# Side-chain changes in a nanobody against a bacterial N-acetyltransferase

The starting design was a 125-residue nanobody (VHH), modelled against a helix and a neighbouring strand of a bacterial GCN5-related N-acetyltransferase. Nothing was assayed: all structures and effects on binding were predicted by a model.

Target sequence: MAIDIVIRDAEKKDLAAVIKIDADISIGVYGSVVDKKAYWQEIFDYYVLREKDKRVFLVAEEGGEVAGFIVGEARAWEFGSPLCGWVFAVEVSPARRTHGVGQMLFKAICDKLRQTGVSTIRTMVETDNKVTLSFYRSQGMRTGKHIELEMQI

Starting nanobody: QVQLVESGGGLVQAGGSLRLACIASGRISDIFLMAWFRQAPGKEREFVAAIYLASGNTYYGESVKGRFTISRDNAKNTVYLQMNRLKPEDTAVYFCAASERYLQNTSREKYYRFWGQGTQVTVSS

Co-folded model of the target and the binder:
Amino acid sequence: MAIDIVIRDAEKKDLAAVIKIDADISIGVYGSVVDKKAYWQEIFDYYVLREKDKRVFLVAEEGGEVAGFIVGEARAWEFGSPLCGWVFAVEVSPARRTHGVGQMLFKAICDKLRQTGVSTIRTMVETDNKVTLSFYRSQGMRTGKHIELEMQI
Amino acid sequence: QVQLVESGGGLVQAGGSLRLACIASGRISDIFLMAWFRQAPGKEREFVAAIYLASGNTYYGESVKGRFTISRDNAKNTVYLQMNRLKPEDTAVYFCAASERYLQNTSREKYYRFWGQGTQVTVSS
Repeated sequence: MAIDIVIRDAEKKDLAAVIKIDADISIGVYGSVVDKKAYWQEIFDYYVLREKDKRVFLVAEEGGEVAGFIVGEARAWEFGSPLCGWVFAVEVSPARRTHGVGQMLFKAICDKLRQTGVSTIRTMVETDNKVTLSFYRSQGMRTGKHIELEMQI
Repeated sequence: QVQLVESGGGLVQAGGSLRLACIASGRISDIFLMAWFRQAPGKEREFVAAIYLASGNTYYGESVKGRFTISRDNAKNTVYLQMNRLKPEDTAVYFCAASERYLQNTSREKYYRFWGQGTQVTVSS
């Protein structure tokens, strides 16, 4: 029983699957996000439905079904530095986590971001999200030199 | 739409070398990897080699590993296949292929959407 995993660009048809995967994983994780359909529609409008940009939204197919996704972009980081690749969502269906889907998604988005000319990948992980942190560390990411600061305005 | 054009095929004596080139044009930014496949008369198409264009990672079929080298020149949108120590069994039409998908198994020809017309390689004994 060989199951091929294939990574491709997300398309409009993938929205329902993305919403379902996120719902299965992130009970209460976003806190203030009340309408997840509207939220993901906005993310799709920006990262999937726009043309020719350094924005990347990839999905993994396993056996013809969407098994996970990853989202990123090439963006400015700090004055005087080259652009960097930013990865800000990676989710894999819980039923498929042992199939290597996450690693393939990460390798694929690195390739896409590398094609934009960046050589550094960055992300942020909530301090309590040990699973996601462990995943990024397993891919070779390490704590950087910057601290996140926030304020309500 | 991606177009692929092979060149460099020909007749060579066993033990010799030949270098194939595949020039890609069109929407090349959509392509994750390019590959070579070959088909001898009366046989099924066989995976030869693949390369991921951004990372440079390479993969080879067992029958050519150690003798063939796939490489890329992204500035020229070209992928090369250096074929050394050629054998009569390497005689085939060699096809360049490309995929807009990142593949777990690069040898699966069904995931390569774009194909060249092929170039003949003949190895005489």

Residues are numbered sequentially along each chain, without an antibody numbering scheme. The binder's CDR3 loop lay along target residues D4 to R8, with binder Y102 and Q104 forming backbone hydrogen bonds to the strand. CDR1 and CDR2 met the helix carrying target M104 to Q115. Each step altered the baseline, meaning the best design up to that point.

Step 1. S29D placed an acid in CDR1, where serine had only grazed target K112 and Q115. Weaker binding was computed, and the baseline stayed. The variant could not be placed reliably. Binder D30 already lay near target D9, so more negative charge may have been unwelcome.

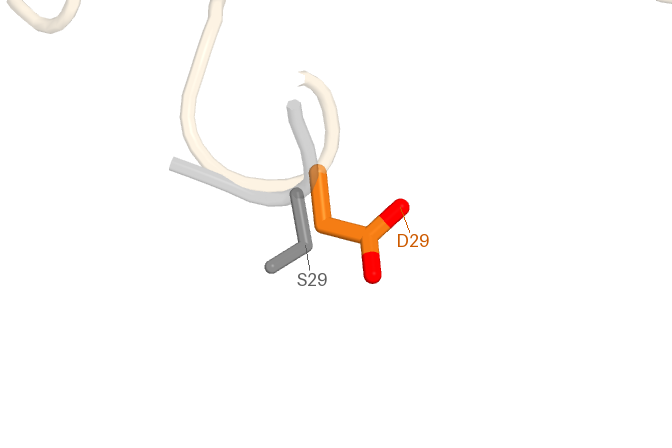
Binder change S29D, with the old side chain gray and the new one orange; target residues, blue in the close-ups, are too distant to be drawn here. In every panel, a dashed line is a polar contact in that particular model; the discussion ignores those that don't recur across predictions.

Step 2. Y102M and L103V changed adjacent CDR3 residues. The tyrosine had rested against target I7, M104, K107 and A108, and the leucine against target V6. In the model, the pair appeared to impair binding severely and was discarded. No dependable pose emerged. Smaller side chains may have covered this largely nonpolar surface poorly, though their effects could not be separated.

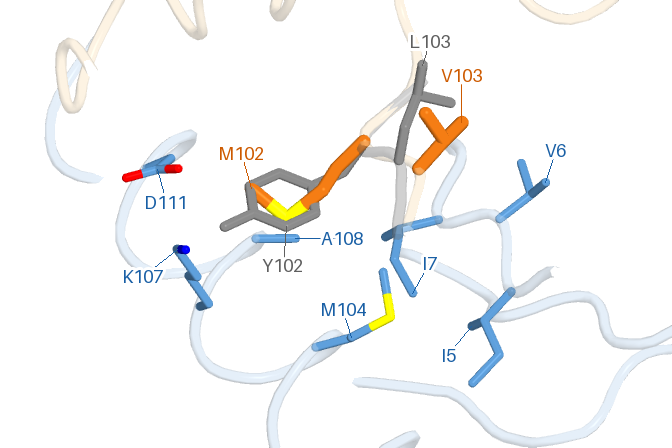
Y102M and L103V with target I5, V6, I7, M104, K107, A108 and D111.

Step 3. Y102E alone replaced the same ring, which had bridged the target's strand and helix. The mutant's predicted binding was greatly diminished, and tyrosine was retained. The pose was again uncertain. Glutamate probably suited the site badly, bringing a charge among nonpolar groups and close to target D111.

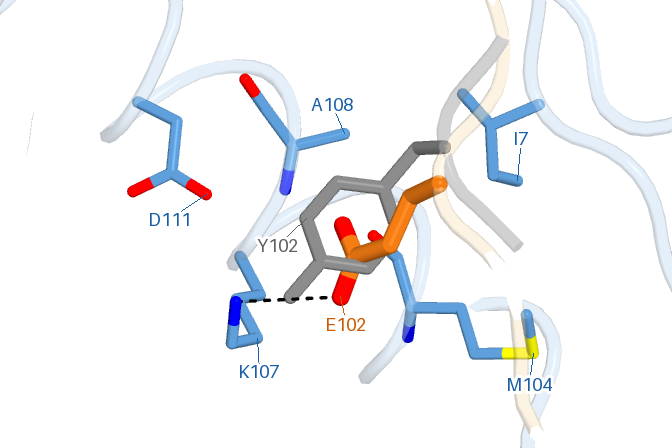
Y102E with target I7, M104, K107, A108 and D111.

Step 4. A54K and R101Y were made together. The CDR2 alanine had touched target D111, while the CDR3 arginine had lain against target V6 and R8 and formed a salt bridge with target E61. Much weaker binding was computed, and neither change was kept. Without a trustworthy pose, crowding by lysine and loss of the arginine's charge both remained possible causes.

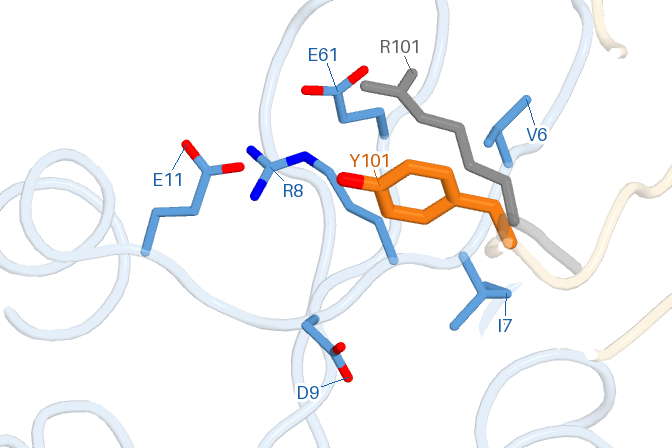
R101Y, laid onto the earlier design's pose, with target V6, I7, R8, D9, E11 and E61.

Step 5. S29R put a long, basic side chain in place of the CDR1 serine that skimmed target K112 and Q115. It appeared to improve predicted binding and entered the baseline. Arginine brushed the same residues and also target D53, without a firm contact. A loose attraction to that acid would fit both this result and the poorer showing of aspartate.

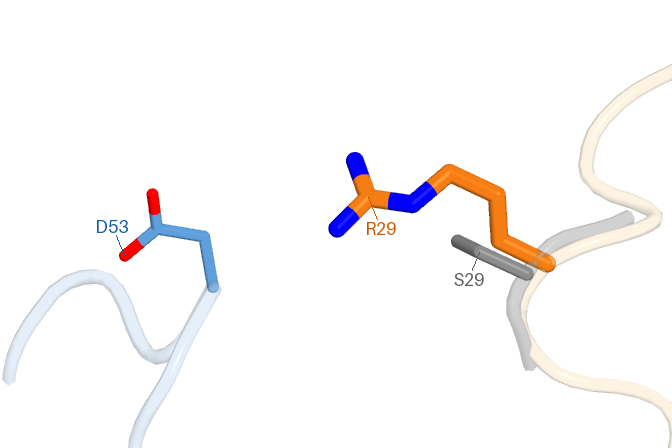
S29R with target D53.

Step 6. Y52R replaced a CDR2 tyrosine in marginal contact with target D111. Modelled binding of the mutant was diminished, and the baseline stood. Despite the nearby acid, arginine found no lasting partner, and binder A54 lost contact with target R114. The ring may have helped support the loop.

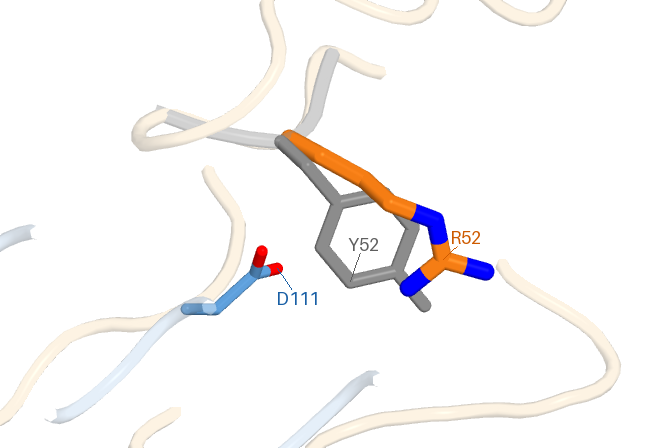
Y52R with target D111.

Step 7. R101K and Q104S shortened two CDR3 side chains. The arginine had touched target V6 and the like-charged R8; the glutamine had hydrogen-bonded to the backbone of target I5 and contacted target I5 and M104. Tighter binding was computed, and both changes were carried forward. Lysine kept the V6 contact without approaching R8, and serine preserved the glutamine's interactions, although binder A54 lost contact with target R114. Reduced repulsion may have helped, but neither change was tested alone.

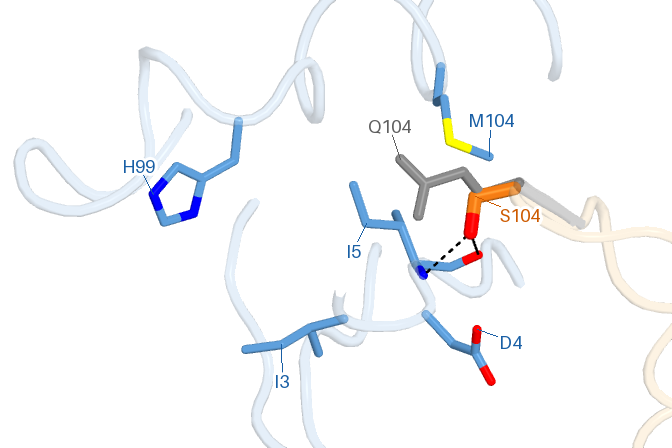
Q104S with target I3, D4, I5, H99 and M104.

Step 8. L53P replaced a CDR2 leucine that had no persistent target contact. The change appeared to improve binding in the model and joined the baseline. Proline made no persistent contact either, but binder F32 regained its starting contact with target L58. Because proline restricts the backbone, the benefit may have come indirectly through loop shape.

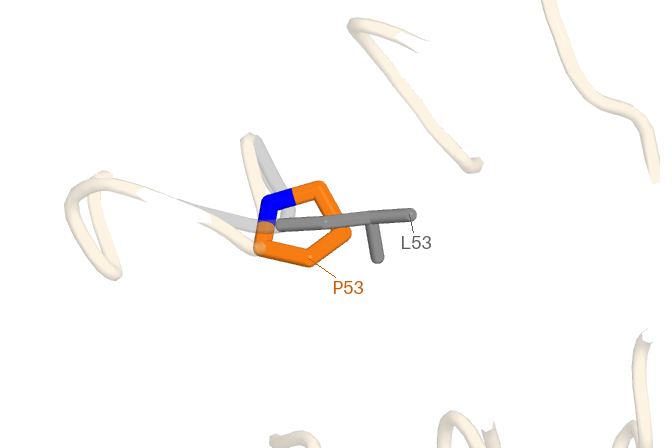
L53P, with no target residue near enough to be drawn.

Step 9. F32H made a CDR1 ring smaller and more polar. Phenylalanine had nestled against target L58, A108, D111 and K112. The mutant's predicted binding was sharply diminished, and it was dropped. Histidine hydrogen-bonded to target K112 and Q115 but left L58, A108 and D111, while binder Y102 shifted from target M104 and K107 toward D111. The new hydrogen bonds apparently could not repay the lost nonpolar packing.

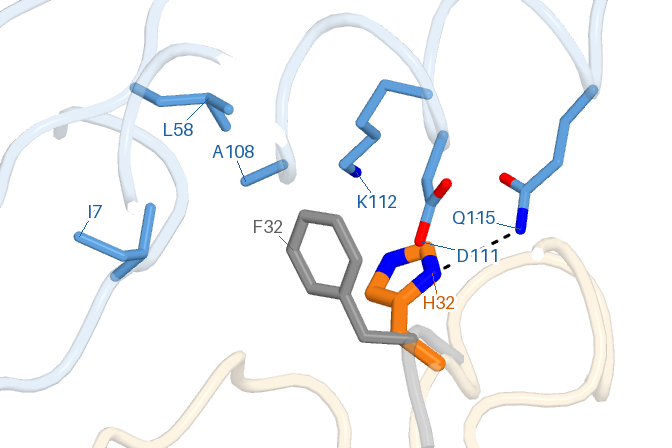
F32H with target I7, L58, A108, D111, K112 and Q115.

Step 10. I31L exchanged isomers in CDR1, where isoleucine had made a backbone hydrogen bond to target Q115. Computed binding was essentially unaltered, so the baseline kept isoleucine. Leucine preserved the bond, suggesting that a similar aliphatic side chain held the loop equally well.

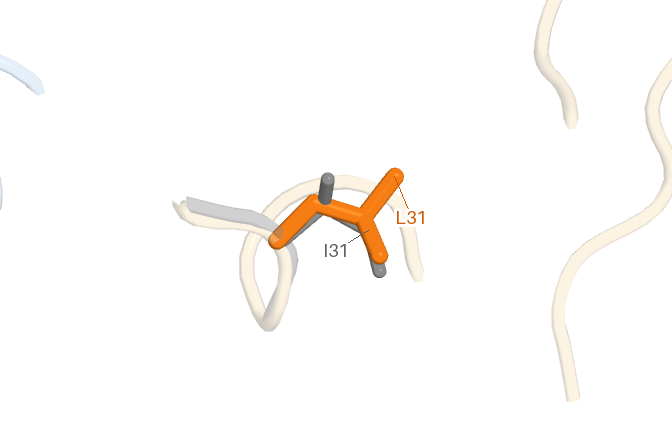
I31L, with no target residue near enough to be drawn.

Step 11. I31Y and Y52R were combined, replacing the isoleucine bonded to target Q115 and the tyrosine that grazed target D111. The pair appeared to impair predicted binding severely and was set aside. The new residues only brushed those partners. Binder R29 took over the backbone bond to Q115, and binder Y111 lost its hydrogen bond to target D4. Y52R had already fared poorly on an earlier baseline, so the share due to I31Y was unclear.

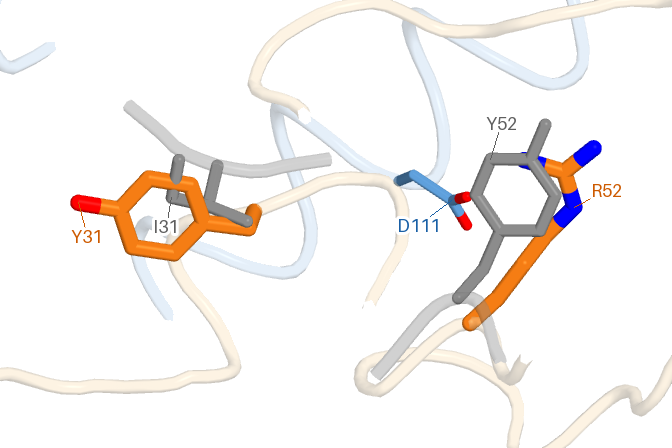
I31Y and Y52R with target D111.

Step 12. I31S put a small, polar residue at the CDR1 position bonded to target Q115. Modelled binding of the mutant was greatly diminished, and isoleucine stayed. The bond disappeared, binder D30 moved against Q115, and binder F32 lost target L58, A108 and D111. Together with the leucine result, this suggested that aliphatic bulk at position 31 helped seat the neighbouring ring.

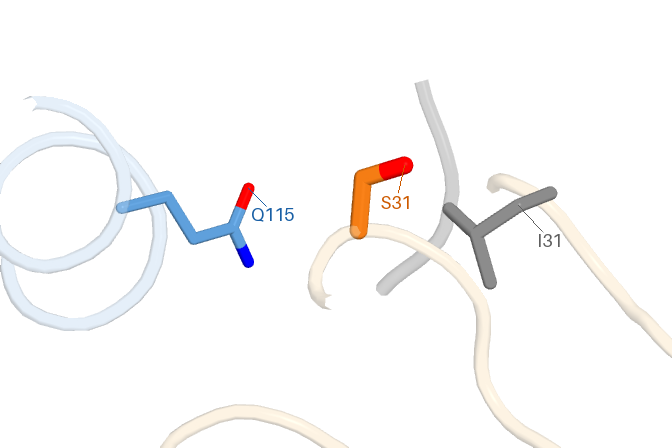
I31S with target Q115.

Step 13. S55P replaced a CDR2 serine that lightly touched target D111 and R114. Much weaker binding was computed, leaving the baseline unchanged. Proline held no regular target contact, binder A54 lost target D111, and binder F32 lost target L58. Constraining the backbone here probably distorted the loop's approach to the helix.

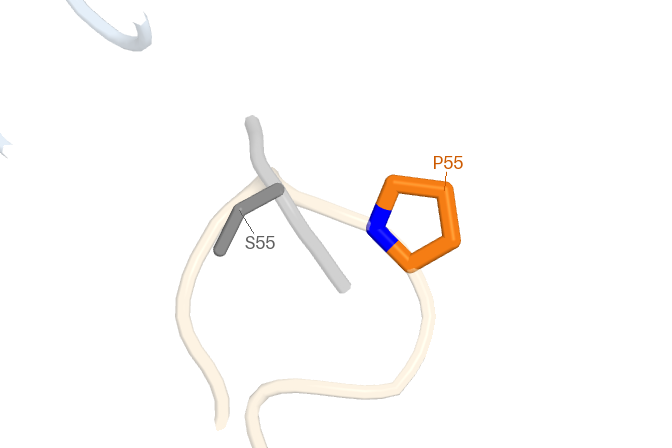
S55P, with the old binder laid onto the new pose and no target residue near enough to be drawn.

Step 14. F32P removed the CDR1 ring that lay against target L58, A108, D111 and K112. It appeared to impair modelled binding severely and was not adopted. The complex could not be modelled with confidence. Like histidine, proline probably failed to fill the phenylalanine's place, and it may also have bent the loop.

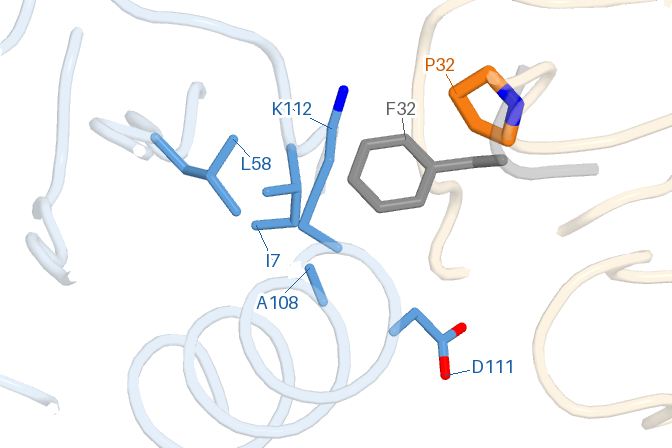
F32P with target I7, L58, A108, D111 and K112.

Step 15. S104P and Y111E altered CDR3. The serine had hydrogen-bonded to the backbone of target I5 and touched target I5 and M104; the tyrosine had hydrogen-bonded to target D4 and covered target D4 and V6. The mutant's predicted binding was sharply diminished, and the baseline stood. No reliable pose was found. Proline lacks the backbone NH used in strand pairing, and glutamate could repel D4, so either might have been responsible.

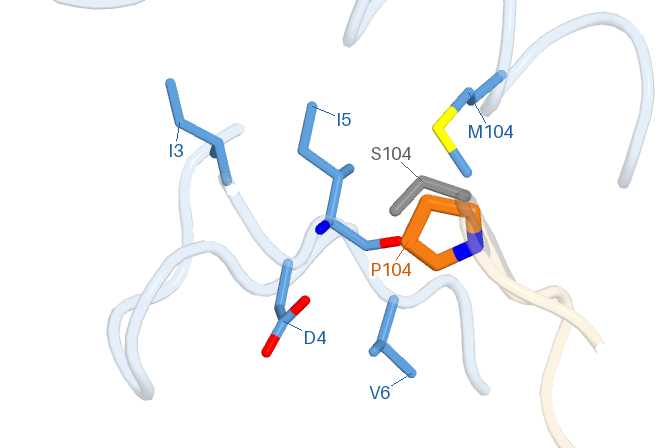
S104P with target I3, D4, I5, V6 and M104.

The best design overall was the baseline reached in step 8, carrying S29R, L53P, R101K and Q104S. It had a confidently modelled interface and was predicted to bind far better than the starting design.

Final nanobody: QVQLVESGGGLVQAGGSLRLACIASGRIRDIFLMAWFRQAPGKEREFVAAIYPASGNTYYGESVKGRFTISRDNAKNTVYLQMNRLKPEDTAVYFCAASEKYLSNTSREKYYRFWGQGTQVTVSS

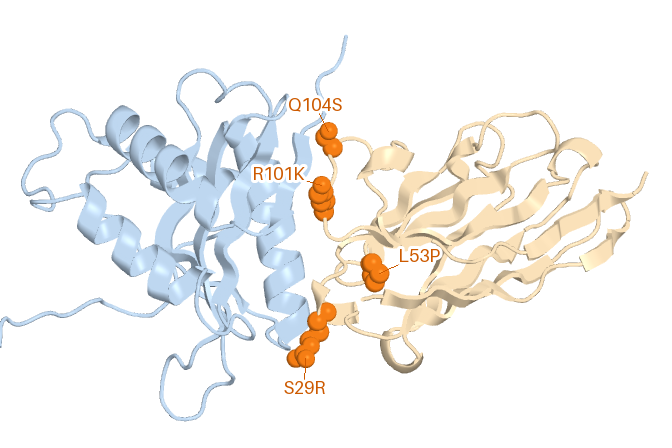
The final complex, with the target pale blue, the binder pale orange and side chains that differ from the start as orange spheres.

Against this target, the predictions favored two aromatic anchors: binder F32 against target L58, A108, D111 and K112, and binder Y102 against target I7, M104, K107 and A108. They also favored backbone pairing of binder positions 102 and 104 with target I7 and I5, with serine at 104 and lysine at 101 preferred as a pair. Binder L103 and Y111 covered target V6, and binder R108 and Y111 engaged target D4, although these roles were never tested singly. Around the anchors, the preferred binder residues were isoleucine or leucine at 31, arginine at 29, tyrosine at 52 and proline at 53. The predictions disfavored smaller or more polar anchors, an acid at 29, serine at 31, arginine at 52 and proline at 55.